# Editing a helical minibinder against an Aha1-like domain

This site poses a problem of mixed chemistry: aromatic rings, methionines and prolines lie close to a set of acidic side chains. A binder has to cover the nonpolar surface while leaving those carboxylates either water or a polar partner. The target is the Activator of Hsp90 ATPase homologue 1/2-like C-terminal domain-containing protein from Actinomycetes, and the sequence may represent one domain of it.

Target sequence: MPSTRVRRTLRAPRERVFRALTDPEAIATWRVPSGMAGAVHEYDARVGGRFRVSLTYDSPDRTGKSGAHTDTYHGYFAQIVPNERVVEVLEFETDDPTMRGEMTMSITLRNTDGGTALTAEHSGLPPGVDPVDNELGWNEALDRLALLVENP

Starting minibinder, 71 residues: MKETKKLIKRVLKKIEGNPDAYDFVLRQSYEFLKKKKNGESDDDQDERNLISILHFFLAFGSFFSRRRRRQ

Predicted starting complex, target first:
């Protein structure tokens, strides 16, 4: 099964970074691109806690469709080590059985000189997902995380 | 700019099976390119916003590309 790994050095203490990984308002900010909206229906950041998040893209000029096109994922927290690690197991809500299946995201934080070294590993990707493309998407999300935690 | 146009093409190809996402990305891309041509674009902000959208669908677009609307 393909996996991806992305790394980022953040000029913020682990505690601030960890809070952004576990706070639903922060999740709705950094894991959602500009021009789209995030709705966090559930985000219980404890081991065994559940989450469900929807992403929408909205436009007043759409061809008579409802006001939003919604894509939703859900899962649970498999591991949480305060200030050090968050592991999520998640899947997208889809009618396509070939795109079903659990994926794992593991984010590890380590202290460095001047900040936090973050490593994000994503595994269990369905065959239709190109690992290089997945890494680019995660790097974009991590750029937004950096903006959030480095400019409190 | 040349790299951004390549990214637009890659994303549109990836999401061509989802007309709603395709139309959204196409419109965002068109508006950006039109603003840039007319000199109406903010420096990096408009391009960063577009690239953010493009990278999202590049990473996750296959998950969305198959579905009829649901209530």
């Amino acid at each position: 099964m393909p996996s991806t790994r992305v790394r980022r050095t953040l000029r913020a203490p682990r505690e601030r970074v960890f809070r952004a990984l576990t706070d639903p308002e922060a999740i709705a900010t950094w894991r959602v691109p500009s021009g789209m909206a995030g709705a966090v229906h559930e985000y219980d950041a404890r081991v065994g806690g559940r989450f469900r998040v929807s992403l929408t893209y909205d436009s007043p000029d759409r061809t008579g469709k409802s006001g939003a096109h919604t894509d939703t994922y859900h899962g649970y927290f498999a591991q949480i080590v305060p200030n050090e690690r968050v592991v999520e197991v998640l899947e997208f809500e889809t009618d396509d059985p070939t795109m079903r299946g659990e994926m794992t995201m593991s984010i590890t934080l380590r202290n460095t000189d001047g900040g936090t070294a973050l490593t994000a590993e994503h595994s269990g990707l369905p065959p239709g997902v190109d690992p290089v493309d997945n890494e680019l998407g995660w790097n974009e999300a991590l750029d937004r995380l950096a903006l959030l935690v480095e400019n409190p | 700019m040349k790299e951004t146009k390549k990214l637009i093409k890659r994303v549109l190809k990836k999401i061509e099976g989802n007309p709603d996402a395709y139309d959204f990305v196409l419109r965002q891309s068109y508006e950006f390119l039109k603003k840039k041509k007319n000199g109406e674009s903010d420096d990096d902000q408009d391009e960063r916003n577009l690239i953010s959208i493009l990278h999202f669908f590049l990473a996750f677009g296959s998950f969305f590309s198959r579905r009829r609307r649901r209530q």

All structures and effects on binding described here come from a prediction model, not from measurement at the bench.

The starting binder engages mainly through helix 3 and the loop after it, where Phe56, Phe57, Phe60, Phe63 and Phe64 meet largely nonpolar surface. Helix 2 sets Phe24 against target Met36 and Tyr57, while Arg10 and Lys14 of helix 1 form salt bridges with target Asp133. Each mutant is built on and compared with the best design so far, called the reference. Edits carry forward only when the mutant becomes the new reference.

## F63W/F64R

The calculation rates this pair about level with the reference, which stays. Binder Phe63 lies against target Phe92, Met99, Met103, Pro126 and Val129, and binder Phe64 against target Asp71 and Phe92. Neither replacement holds a lasting contact, and the binder docks differently, so the tie does not show that the new side chains fit the original site.

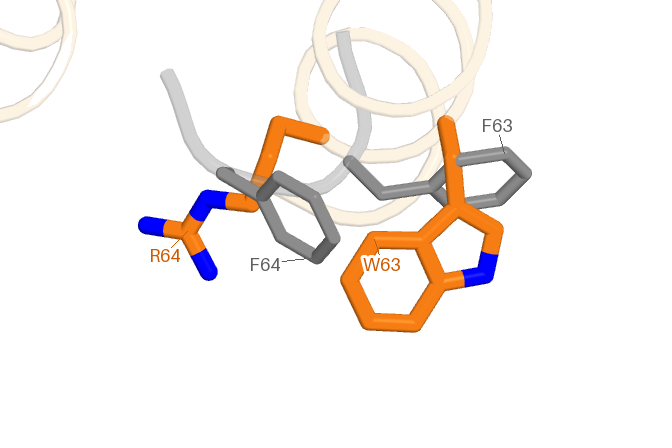
F63W/F64R with the old binder laid onto the new pose, old side chains gray and new ones orange; target residues, blue in close-ups, are too distant to be drawn. Dashes in these pictures mark polar contacts in a single prediction; the discussion ignores those that don't recur across predictions.

## R67K

Predicted binding is essentially unchanged by R67K, and the edit is dropped. The binder's loop arginine only grazes target Asp95, and lysine keeps the charge without finding a partner. Elsewhere, gains and losses may cancel: for example, binder Asn18 gains a hydrogen bond to target Asp71 while binder Asp20 loses one to target His69.

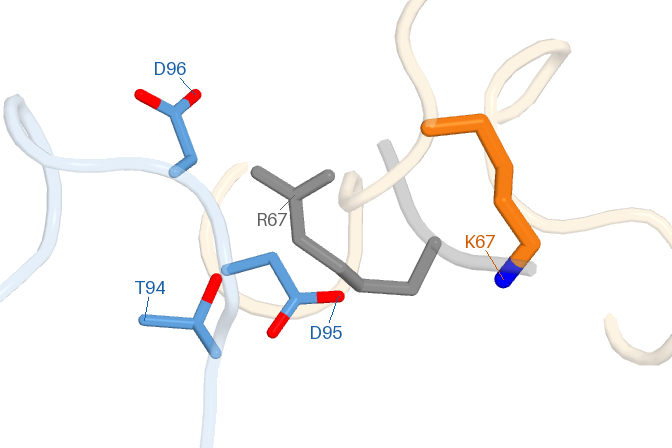
R67K beside target Thr94, Asp95 and Asp96.

## R66L

R66L is predicted to impair binding. Arg66, in the binder's loop, has no stable contact, yet with leucine the model cannot place the binder reliably. Lost attraction to the acidic surface is a possible cause, but the contacts do not explain it.

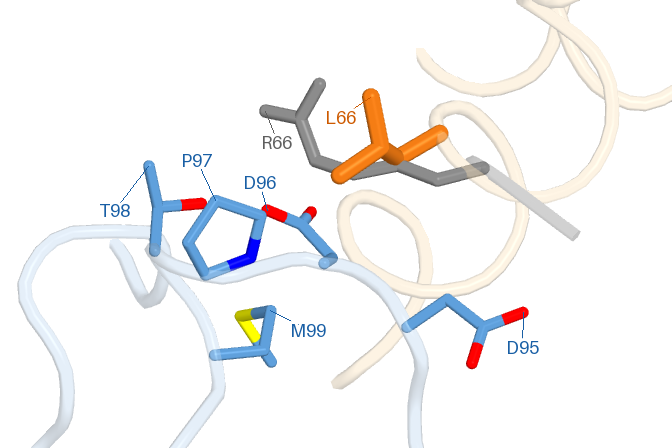
R66L with target Asp95, Asp96, Pro97, Thr98 and Met99.

## F60I/R69Q

This mutant is less likely to bind, by the model. Binder Phe60 rests on target Phe92 and Trp138, whereas binder Arg69 has no fixed partner, and the mutant yields no trustworthy pose. Removing a ring from an aromatic cluster is a plausible cost, though it cannot be separated from the lost loop charge.

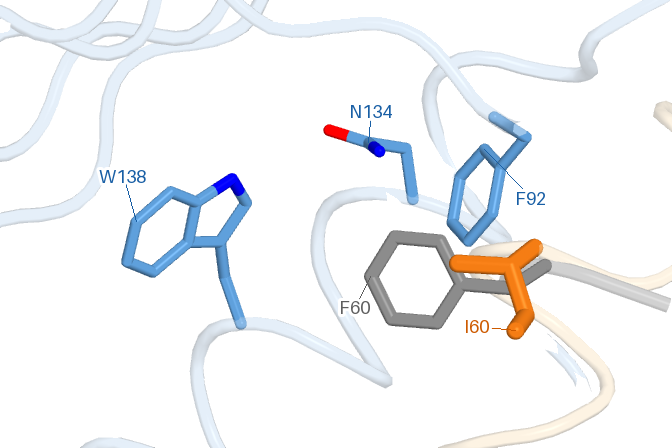
F60I with target Phe92, Asn134 and Trp138.

## R48E

The calculation disfavors R48E. Arg48 on binder helix 3 makes no persistent contact, but reversing its charge leaves the docking uncertain. No broken contact accounts for this; longer-range repulsion from the target's carboxylates might.

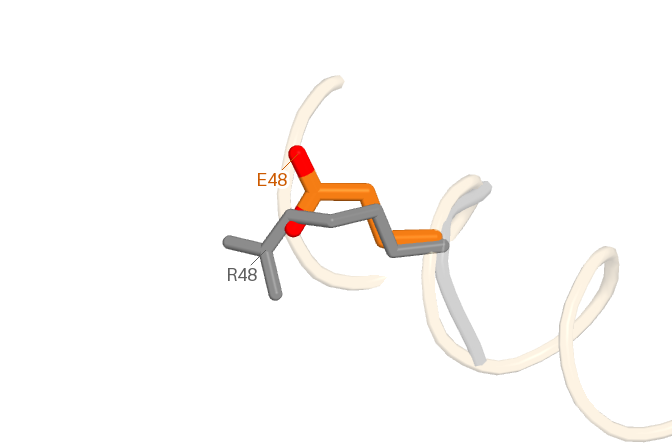
R48E, with no target residue near enough to be drawn.

## S52V/F64V

Together, the two valines are predicted to impair binding, and no reliable pose emerges. Valine lacks the hydroxyl with which binder Ser52 bonds to target Arg144, and the ring that binder Phe64 lays against target Asp71 and Phe92. Either loss could be responsible.

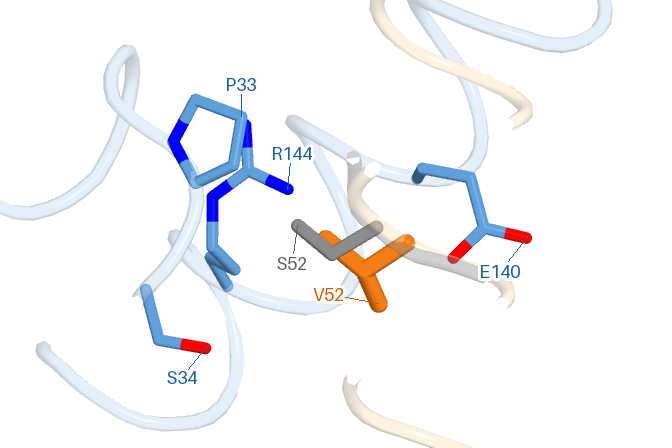
S52V among target Pro33, Ser34, Glu140 and Arg144.

## S62P

The modelled interface improves with S62P, and this mutant becomes the reference. Near the end of binder helix 3, serine brushes target Met99 and Gly128, while proline brushes only Met99. Binder Ile53 also loosens from target Ser34, so the contacts do not explain the gain. Proline may restrict the backbone usefully where the helix gives way to the loop.

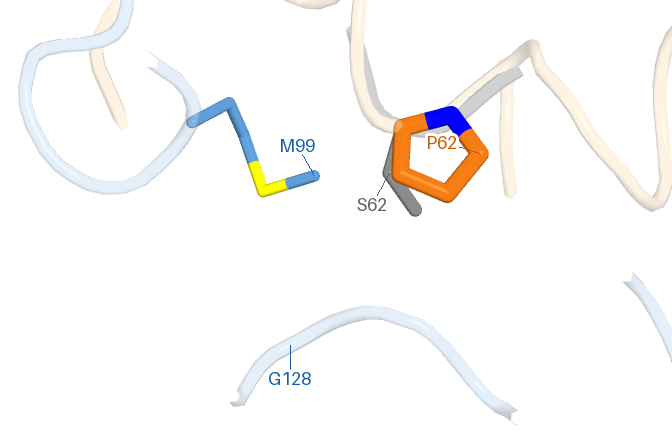
S62P beside target Met99 and Gly128.

## R66K

R66K makes no appreciable difference to the prediction and is not kept. The arginine skims target His69 and Asp95, the lysine skims only Asp95, and binder Asn18 gains a hydrogen bond to target Asp71. Set beside R66L, this suggests that positive charge is useful here.

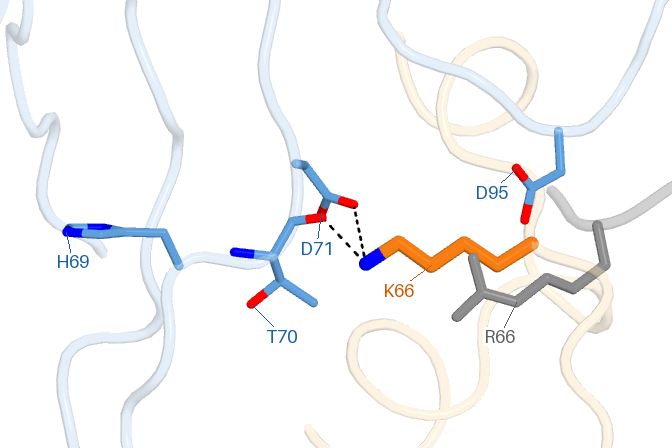
R66K with target His69, Thr70, Asp71 and Asp95.

## F63N/R67A

By the model, this mutant is far less likely to bind, and its placement becomes uncertain. Binder Phe63 fills the nonpolar patch around target Phe92, Met99 and Met103, which a small polar asparagine would cover poorly. Binder Arg67 makes only glancing contact with target Asp95 and Pro97. The lost ring is the likelier cause, but alanine also removes a charge, and neither edit is isolated.

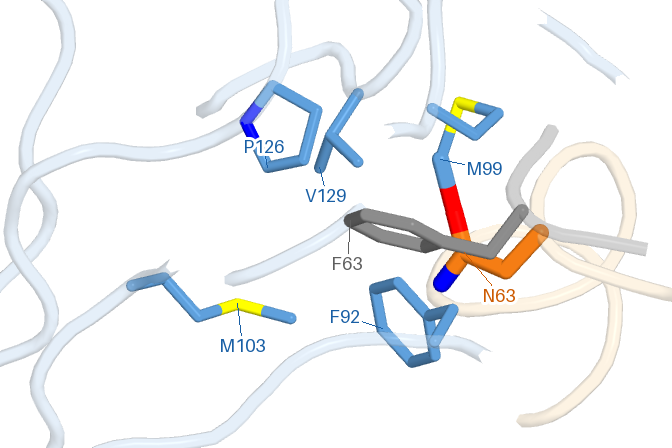
F63N among target Phe92, Met99, Met103, Pro126 and Val129.

## I53L

I53L is favored by the calculation and joins S62P in the reference. On binder helix 3, isoleucine hardly reaches target Pro33 and Ser34, whereas leucine settles against Pro33 and Met36. Moving the branch outward appears to suit this nonpolar patch. Target Glu140 also gains a salt bridge from binder Arg48 and a hydrogen bond from binder Ser52, although binder Phe57 leaves target Tyr57.

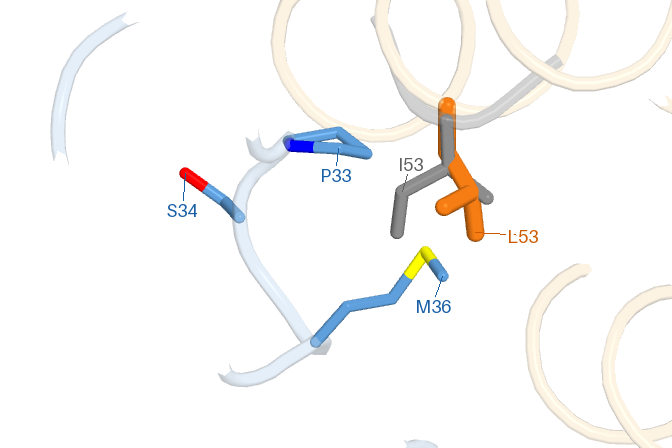
I53L with target Pro33, Ser34 and Met36.

## F60H

With F60H, the modelled interface deteriorates. Binder Phe60 lies on target Gly137 and Trp138 in this reference; histidine keeps no consistent contact, and the binder shifts to another pose. This single edit suggests that a smaller, more polar ring cannot stand in for phenylalanine.

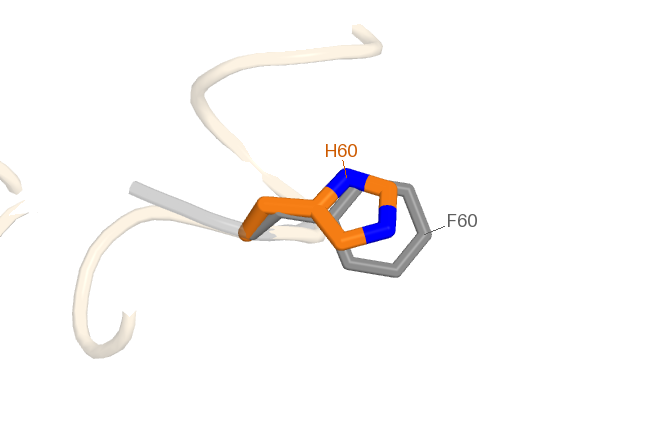
F60H with the old binder laid onto the new pose and no target residue within drawing range.

## A21L/F60Q

The pair is disfavored by the calculation. Ala21 on binder helix 2 loses its contact with target Tyr57, position 60 loses target Gly137 and Trp138, and the pose changes. Polar glutamine fits the pattern of the other Phe60 replacements, but crowding by the larger leucine could contribute.

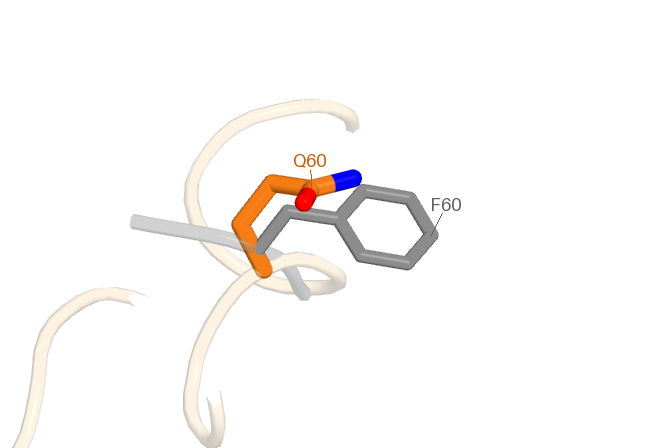
F60Q with the old binder overlaid on the new pose and no target residue close enough to show.

## S65D/R67W

These loop edits are predicted to impair binding. Tryptophan spreads over target Asp95, Asp96 and Pro97, where arginine only grazes Asp95. However, replacing binder Ser65, which touches target Asp96, with aspartate brings like charges together, and binder Arg48 and Ser52 lose their links to target Glu140. The electrostatic cost may outweigh the added packing.

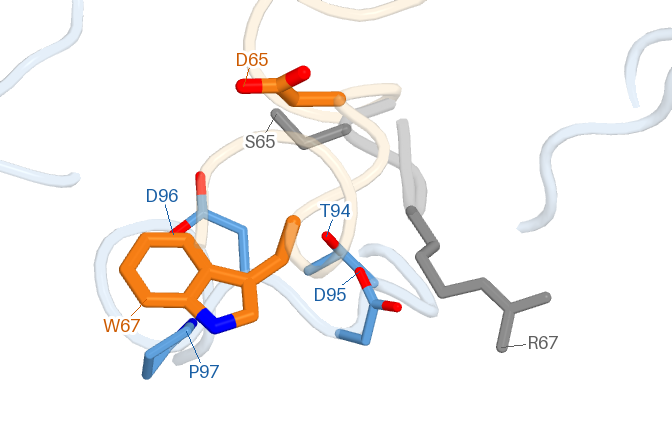
S65D/R67W with target Thr94, Asp95, Asp96 and Pro97.

## L58F

L58F is strongly disfavored by the calculation. Leu58 on binder helix 3 sits against target Asp133, and with phenylalanine the model finds no convincing arrangement. The ring may be too bulky beside an aspartate that also receives the salt bridges from helix 1.

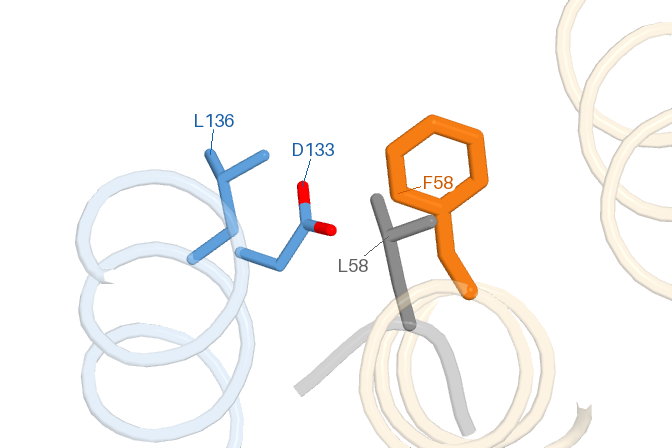
L58F beside target Asp133 and Leu136.

## S52K

The S52K mutant is less likely to bind, by the model. Binder Ser52 hydrogen-bonds to both target Glu140 and Arg144. Lysine merely leans on Glu140, and binder Arg48 loses its salt bridge there, although binder Phe64 gains target Thr72. A small hydroxyl seems better suited to these opposite charges than a long cation.

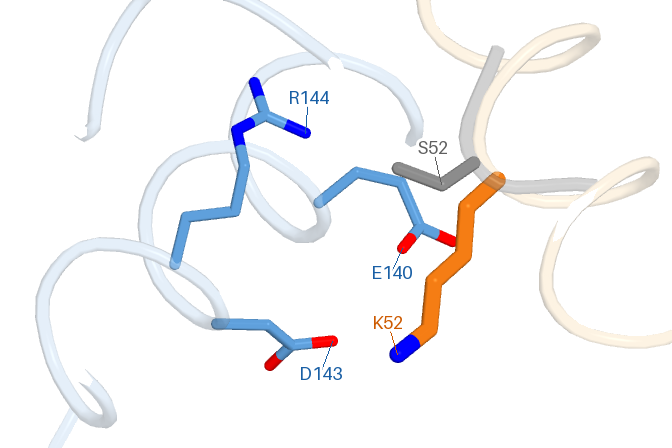
S52K with target Glu140, Asp143 and Arg144.

## L58A

The modelled interface deteriorates with L58A. Alanine still touches target Asp133, and binder Phe57 regains target Tyr57. But binder Arg10 loses a salt bridge to target Asp130, and binder Arg48 and Ser52 release target Glu140. With both larger and smaller residues disfavored, leucine's intermediate size appears to matter.

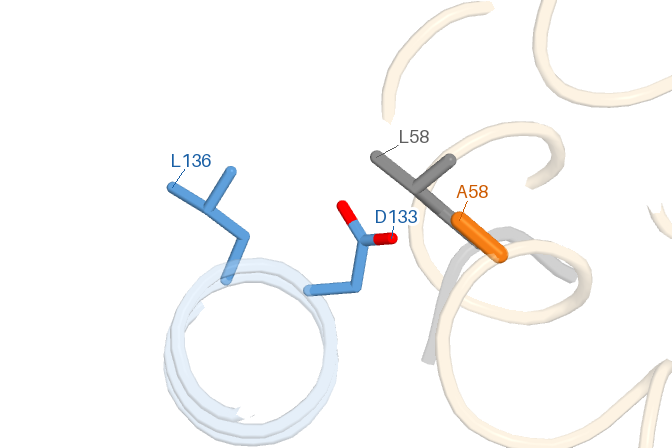
L58A beside target Asp133 and Leu136.

## P62L

P62L is predicted to impair binding severely. Leucine contacts target Met99 and Gly128 more fully than proline does, and binder Phe57 regains target Tyr57, while the bridge from binder Arg48 to target Glu140 disappears. These changes hardly explain so large a drop, which again suggests a backbone role for proline.

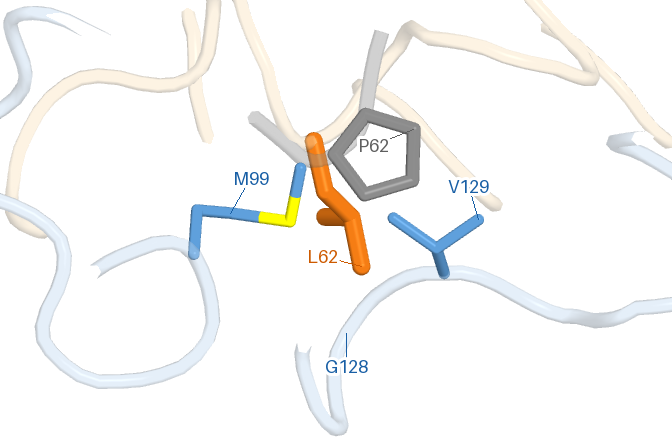
P62L with target Met99, Gly128 and Val129.

## R27N/R66K

This pair is predicted to improve binding greatly and enters the reference. Position 27 on binder helix 2 touches target Pro60 before and after. Binder Arg66, by now bonded to target Asp71 and the Thr70 backbone, gives way to a lysine that forms a salt bridge with target Asp96 and a backbone hydrogen bond with Asp95.

Binder Phe64 gains target Leu55 and Tyr57, and binder Ser65 gains a backbone hydrogen bond with target Asp71. Binder Arg10 and Phe56 lose target Asp130 and Leu55, respectively. The loop seems to reseat, but R66K alone is neutral on an earlier reference and R27N is never isolated, so neither can take sole credit.

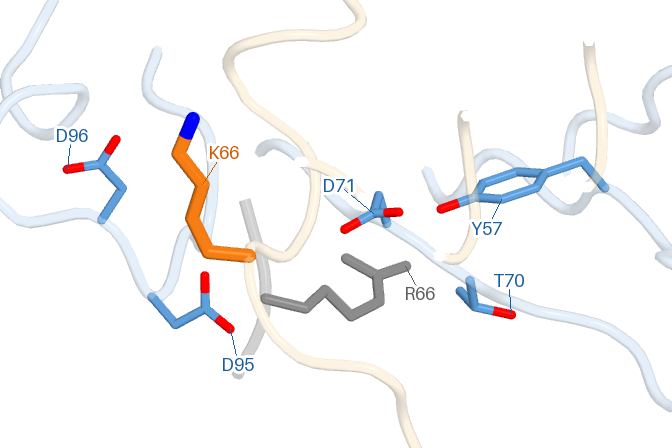
R66K with target Tyr57, Thr70, Asp71, Asp95 and Asp96.

## R27N/I53L/S62P/R66K

The best design overall carries these four edits. The calculation favors it far above the start and models its interface with confidence.

Final sequence: MKETKKLIKRVLKKIEGNPDAYDFVLNQSYEFLKKKKNGESDDDQDERNLISLLHFFLAFGPFFSKRRRRQ

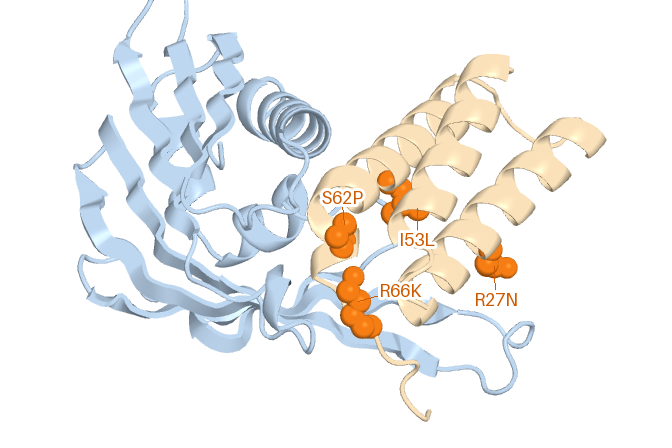
The whole final complex, target pale blue and binder pale orange, with side chains that differ from the start as orange spheres.

## What this target wants from a binder

The predictions favor a hydrophobic center: binder Phe60 on target Phe92 and Trp138, binder Phe63 in the patch around target Met99 and Met103, and binder Phe64 on target Leu55, Tyr57 and Phe92. Of these, only Phe60 is tested alone. Binder Leu53 suits target Pro33 and Met36 better than isoleucine, and the binder's unedited Phe24, Phe56 and Phe57 also cover Met36.

Around that center, the model favors polar and positive partners for the acids. Binder Arg10 and Lys14 pair with target Asp133, binder Lys66 with target Asp96, and binder Arg69 with target Asp71. Binder Ser52 offers a small hydroxyl to target Glu140 and Arg144, with binder His55 also bonding to Glu140. Leucine is preferred at binder position 58 and proline at 62.

The calculations argue against acidic residues at binder position 48 and probably 65, smaller or polar replacements for Phe60, lysine at 52, phenylalanine or alanine at 58, and leucine at 62 or 66. Extra contact at an edited position does not by itself improve predicted binding.